Client: Which surface does the binder cover? The target is a fatty acyl-CoA reductase from flowering plants, possibly just one domain: MDAGEVSEFFKHKSILVTGSTGFIAKLFVERILRIQPQVKKIYLLIRAPDNASVNDRMQKEVFKKEAFRVLREKHGGEFDSFISNKVTPIAGDVSVQNLGIKDMNLIQEMQKEIHIVVHSAATTRFNER

The starting minibinder is: MNIFQFKIGDHHITILGKKITKEEAEKYKKEIKEKIKNKKKDEVIIFDPESKKIILFPFLEDE

Predicted complex (target, then binder):
Amino acid sequence: MDAGEVSEFFKHKSILVTGSTGFIAKLFVERILRIQPQVKKIYLLIRAPDNASVNDRMQKEVFKKEAFRVLREKHGGEFDSFISNKVTPIAGDVSVQNLGIKDMNLIQEMQKEIHIVVHSAATTRFNER
Amino acid sequence: MNIFQFKIGDHHITILGKKITKEEAEKYKKEIKEKIKNKKKDEVIIFDPESKKIILFPFLEDE
């Protein structure tokens, strides 16, 4: 599948990404936001104690990392609003029933809105430091 | 609640969608298990609930 086909596949789609702090997931998210800014929404599943901390964890573990340097430079001062418009962090855990999400209204919304689920491969442990 | 979760090796798989039966979820589990046998480490696993297809998606740009 070439870059044009990849771009069209995600256009106007809402995507759930698991393993969101992993290296592979970061590269995937960066590529989509760079090549298909018309993606509708990306939901990032991130382990966190509560909804108040999940956004801070997303910023620290995902969007402040080196993988997003070019995208940050491209958007400059508008990067934070670009991310807040396109990306929604969700506190959860893939190993827990219902992704560890206790808000049933959120689960119903996700089932209605999400077109695509992306499952990242396990990362090697030496890359996770 | 139509969230089906299973683990295949190190992969945690979630199937999210309307009207997915337990039988269909088991079929998808078998398909994912087969696709993982030949999966490259630079691919992600995508489930498209509209087409009900399982796709190994390369995230690195082609050379």
């Amino acid at each position: 599948m070439d870059a044009g086909e990849v771009s069209e596949f995600f256009k106007h789609k809402s995507i759930l990404v698991t393993g969101s702090t992993g290296f592979i997931a970061k590269l995937f998210v960066e590529r989509i936001l760079r090549i298909q800014p018309q993606v509708k929404k990306i939901y990032l599943l991130i382990r966190a104690p509560d909804n108040a901390s999940v956004n801070d964890r997303m910023q620290k573990e995902v969007f402040k990392k080196e993988a997003f340097r070019v995208l940050r430079e491209k958007h400059g001062g508008e990067f934070d609003s670009f991310i807040s418009n396109k990306v929604t962090p969700i506190a959860g855990d893939v190993s827990v029933q219902n992704l560890g999400i206790k808000d049933m209204n959120l689960i119903q919304e996700m089932q209605k809105e999400i077109h695509i689920v992306v499952h990242s491969a396990a990362t090697t442990r030496f890359n996770e430091r | 609640m139509n969230i089906f979760q299973f683990k295949i090796g190190d992969h945690h798989i979630t199937i999210l969608g309307k009207k997915i039966t337990k039988e269909e979820a088991e079929k998808y589990k078998k398909e994912i298990k087969e696709k993982i046998k030949n999966k490259k480490k630079d691919e992600v696993i995508i489930f498209d609930p509209e087409s009900k297809k399982i796709i190994l998606f390369p995230f690195l740009e082609d050379e």

Consultant: It lies along the target's strand around V117 to H119, between a helical patch bearing F9, F10 and F28 and a flank running from V94 to I114. Every structure and outcome here is a prediction, with no measured affinity behind it.

Client: Do the binder substitutions I13R and F57H leave its affinity intact?

Consultant: No, predicted affinity drops. In the second strand, I13 packs against target H119, while F57 in the fourth rests on target V6, F10 and F28. The variant has no reliable pose. Both replacements are more polar and may suit those contacts poorly, but either could be responsible.

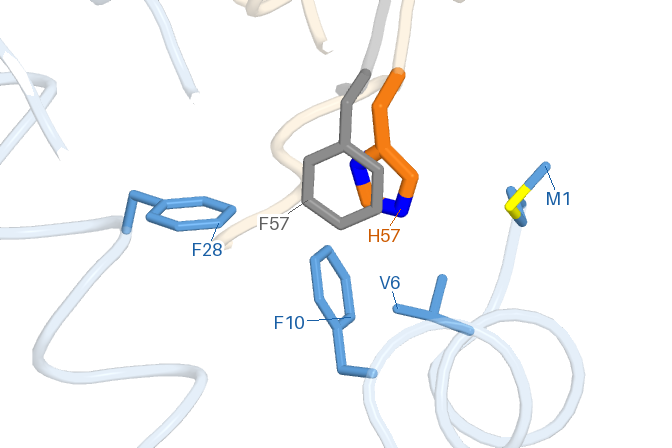
F57H beside target V6, F10 and F28, with the old side chain gray, the new one orange and target residues blue. These views use one predicted model apiece and draw its polar contacts as dashes; only those that persist from model to model count as bonds in the text.

Client: Will the target be bound less tightly after L16A and I45P?

Consultant: No, about equally tightly in the model. Alanine gives up the second-strand leucine's contacts with target M110, Q111 and I114. In the third strand, proline keeps both the packing and a backbone hydrogen bond with target H119. New contacts elsewhere may compensate, and the starting design stays.

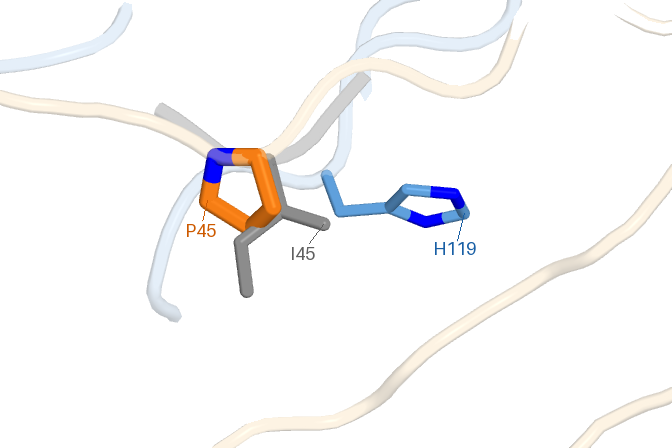
I45P beside target H119.

Client: Does the Q5H variant outperform the running best?

Consultant: No, they are predicted to perform alike. The first-strand glutamine hydrogen-bonds to the target backbone at V94, V96 and N98, whereas histidine keeps only the V94 bond. The full network seems dispensable, though Q5 is retained.

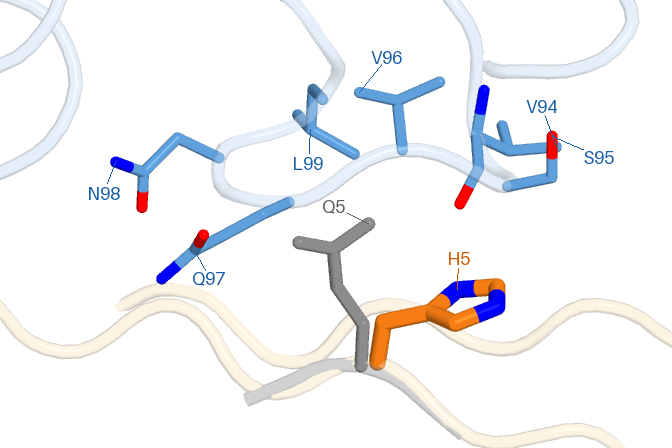
Q5H beside the target loop from V94 to L99.

Client: Does affinity survive F59I in this trial?

Consultant: Yes, predicted affinity actually increases. This loop residue keeps its contacts with target L27 and F28, adds I24, and gains a backbone hydrogen bond to R31. A compact, branched side chain probably fits this hydrophobic patch better than a ring. F59I is carried forward.

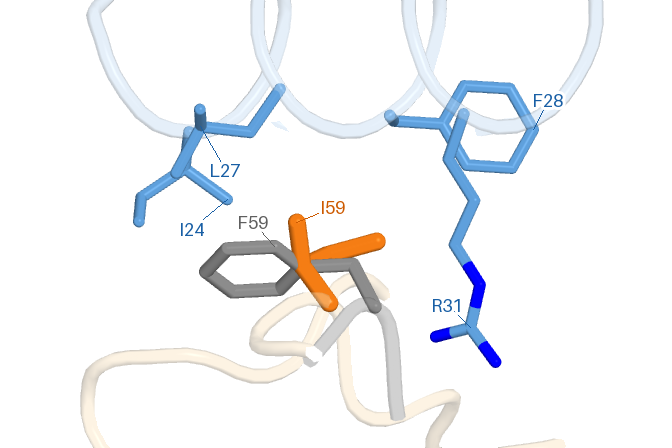
F59I with target I24, L27, F28 and R31.

Client: Do L16M and F47I loosen the hold on the target?

Consultant: No, the modelled hold tightens, and both are kept. Flexible methionine reaches target Q111 as well as the M110 and I114 that leucine touches in the running best. In the third strand, I47 preserves the backbone bond to target V117 and adds packing against H119. Either gain could explain the result.

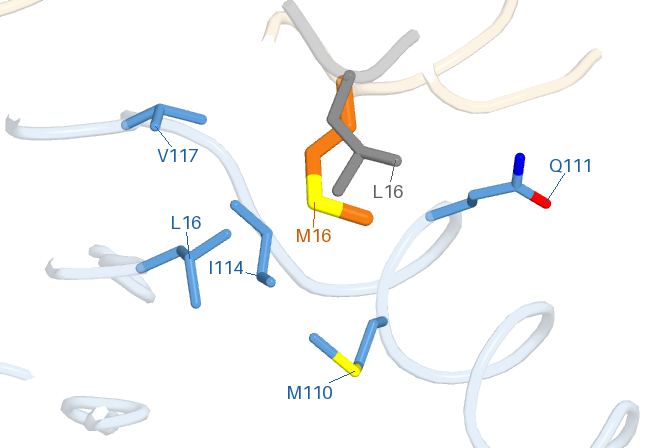
Binder L16M with target L16, M110, Q111, I114 and V117.

Client: Does I3L bind better than the running best?

Consultant: No, the predictions are about level. The first-strand isoleucine sits against target I107 and Q111, while leucine only grazes N98 and Q111. That packing apparently contributes little, and I3 stays for now.

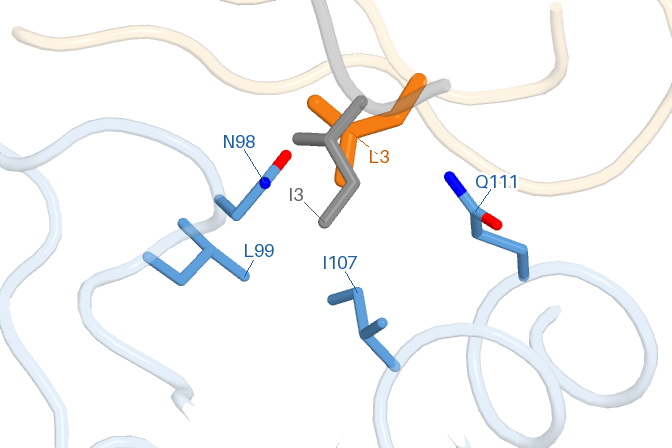
I3L near target N98, L99, I107 and Q111.

Client: Is affinity preserved with M16N and I46A?

Consultant: No, predicted affinity falls steeply, and no dependable pose emerges. Polar asparagine replaces the methionine lying against target M110, Q111 and I114. Alanine shortens the third-strand side chain that meets target F9, F10 and V118. Since alanine at 16 is tolerated alongside I45P, I suspect position 46, but asparagine's polarity could also hurt.

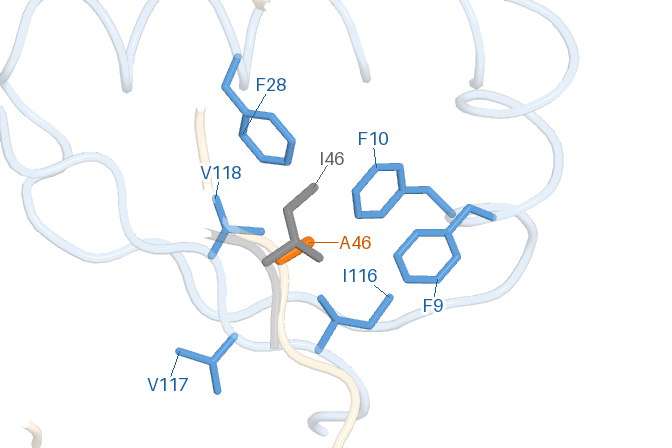
I46A facing target F9, F10, F28 and V118.

Client: Will binding be weaker after H11Y and F57P?

Consultant: Yes, much weaker by prediction. In the second strand, tyrosine settles against target S120 and A121, where histidine only brushes A121. However, P57 loses the contact with target V6, and binder I59 leaves target I24 and L27. Proline lacks a backbone NH and may distort the fourth strand, though its effect is not isolated.

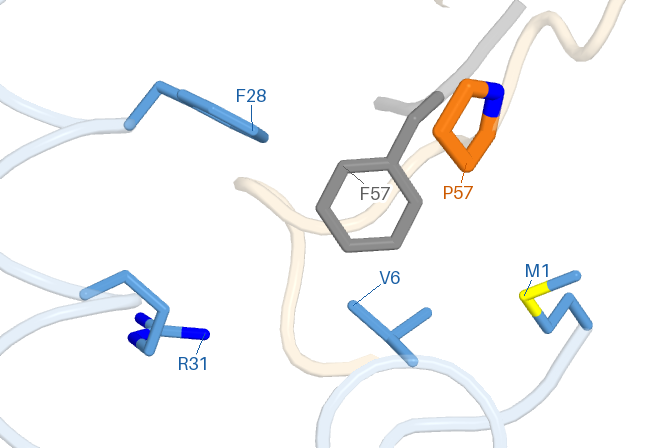
F57P near target V6, F28 and R31.

Client: Does the variant with M1N and I3L beat the running best?

Consultant: Yes, it is predicted to, and both substitutions are adopted. The terminal methionine skims target Q111, while asparagine makes no lasting contact, and L3 trades the packing on target I107 and Q111 for glancing touches. I3L alone is neutral, which points to M1N or the combination. The contacts do not explain the gain.

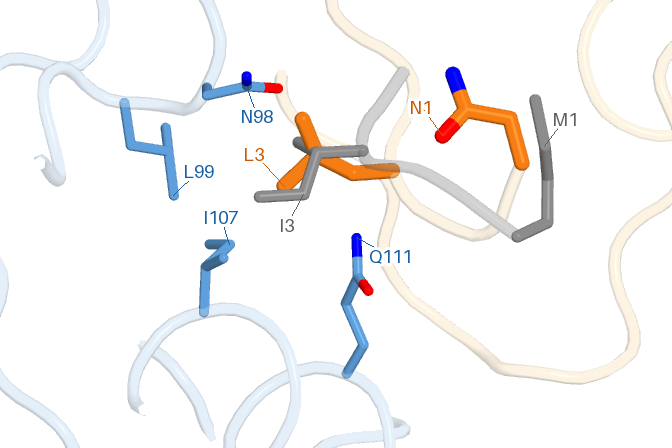
I3L and M1N, with target N98, L99, I107 and Q111.

Client: Do Q5Y and I47L leave affinity intact?

Consultant: Yes, computed affinity is essentially unchanged. Tyrosine exchanges glutamine's hydrogen bonds for packing on target S95, again suggesting a tolerant position. L47 keeps the bond to target V117, which needs only the backbone, and contacts H119. Neither is taken forward.

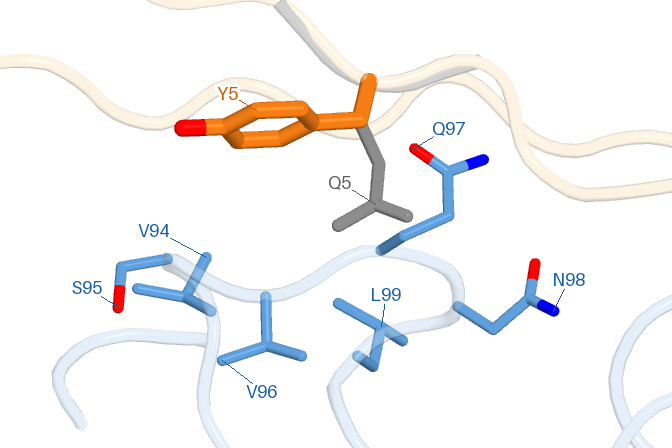
Q5Y beside the target loop from V94 to L99.

Client: Will the target be held less tightly after V44E?

Consultant: Yes, far less tightly in the prediction, with no trustworthy pose. The third-strand valine nestles among target F28, V118 and S120. Glutamate would probably bury a longer, charged side chain in this largely hydrophobic spot. As a lone substitution, it shows directly that the position is sensitive.

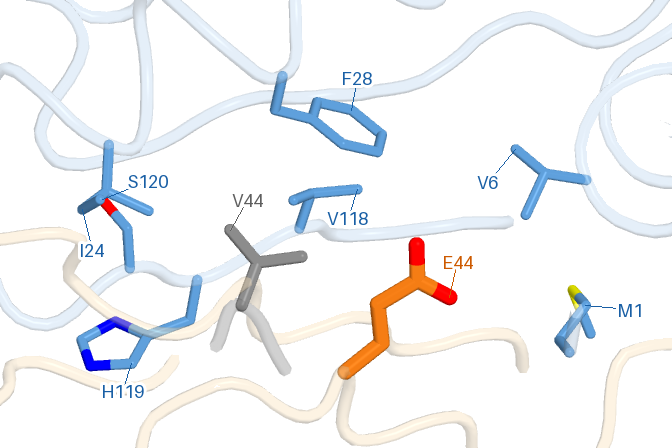
V44E laid onto the earlier design's pose, among target I24, F28, V118 and S120.

Client: Do E43D and F57P together outperform the running best?

Consultant: No, they are predicted to underperform by a wide margin. In the third strand, E43 just grazes target I24, and D43 gains a backbone bond with A121. But P57 loses phenylalanine's contacts with target M1 and V6, and binder I46 leaves target F10. Two large losses now share F57P, making it the likelier cause.

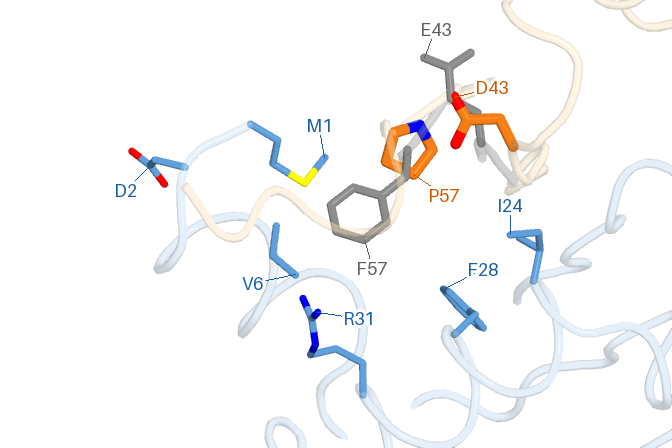
F57P and E43D, with target M1, V6, I24 and F28.

Client: Does affinity hold up with L3I and I55K?

Consultant: No, it is expected to drop. Position 3 makes the same faint contacts either way. In the fourth strand, I55 rests on target M1, whereas lysine only brushes F9. Replacing a hydrophobic contact with a charge is the more plausible cost, though that is an inference.

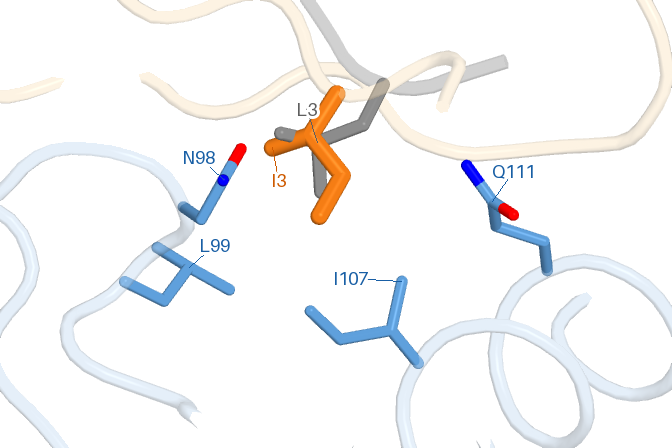
L3I near target N98, L99, I107 and Q111.

Client: Is the target bound less tightly with Q5D and F57K?

Consultant: Yes, the model has it less tightly bound. Aspartate keeps only the bond to target N98 out of glutamine's hydrogen bonds. K57 still touches target M1 and forms a salt bridge with E5, but loses V6. Given the tolerance at position 5, the salt bridge may be a poor substitute for the aromatic ring, although aspartate's charge could contribute.

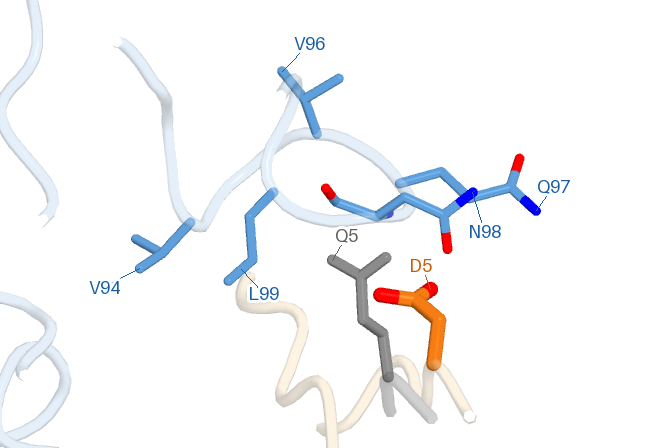
Q5D beside target V94, V96, Q97 and N98.

Client: Does K53L improve on the running best?

Consultant: No, predicted binding is similar. The fourth-strand lysine hardly reaches target F9, and leucine packs against it. The pairing is chemically sensible but perhaps too peripheral to matter, so K53 remains.

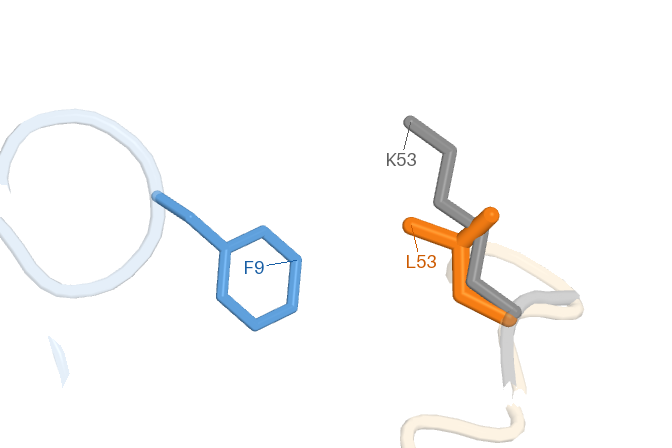
K53L next to target F9.

Client: Is affinity intact after E43A and V44T?

Consultant: No, predicted affinity drops sharply. A43 gains a backbone bond with target A121, but T44 only skims F28, V118 and S120, where valine packs. Threonine is about valine's size, so its hydroxyl may be unwelcome, consistent with V44E. Still, both variants altering E43 fare poorly, so that position may share the blame.

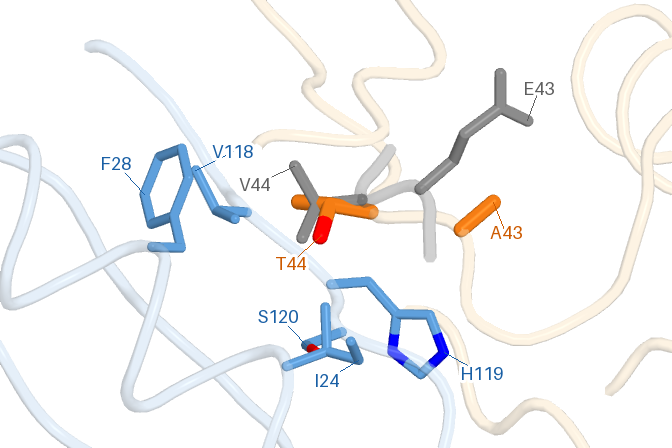
V44T and E43A, with target I24, F28, V118, H119 and S120.

Client: Will N2G and P49I weaken binding?

Consultant: No, it is predicted to strengthen, and both are kept. Near the terminus, glycine gives up most of asparagine's contact with target Q111. Just past the third strand, P49 only grazes target H115, while isoleucine packs against it and forms a backbone hydrogen bond. Replacing proline frees an NH, which plausibly extends the strand pairing, though N2G may also contribute.

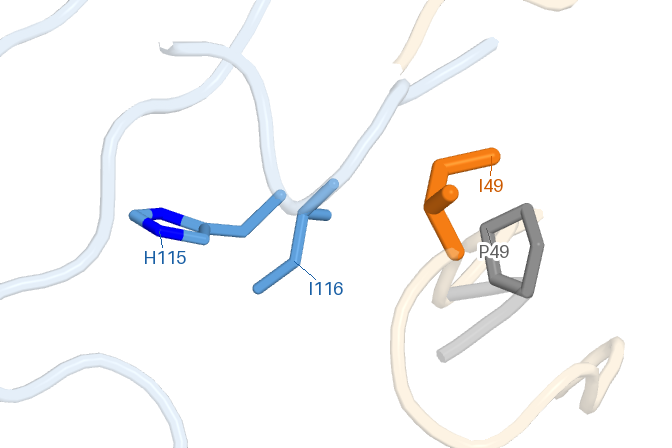
P49I with target H115 and I116.

Client: Which design is best overall?

Consultant: That one, carrying M1N, N2G, I3L, L16M, F47I, P49I and F59I. It is predicted to bind far better than the start, with a confidently modelled interface. Its sequence is: NGLFQFKIGDHHITIMGKKITKEEAEKYKKEIKEKIKNKKKDEVIIIDIESKKIILFPILEDE

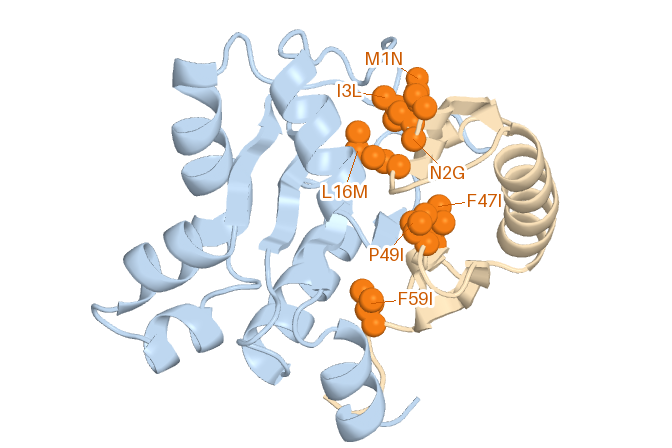
The final complex, with the target pale blue, the binder pale orange and side chains that differ from the start as orange spheres.

Client: So what does this target want from a binder?

Consultant: The predictions favor a strand whose backbone pairs with target H119, V117 and H115 through binder positions 45, 47 and 49, with isoleucine at each in the best design. They favor hydrophobic side chains around it: valine at 44 against target V118, isoleucine at 46 and 55 against the F9 region, phenylalanine at 57 against V6 and F28, and isoleucine at 59 against I24, L27 and F28. Methionine suits position 16, beside target M110 and I114, while positions 3, 5 and 53 appear more forgiving.

Above all, they argue against charge at 44. On the weaker evidence of paired substitutions, they also disfavor a hydroxyl there, a shortened side chain at 46, polar residues at 13, 16, 55 or 57, and proline at 57.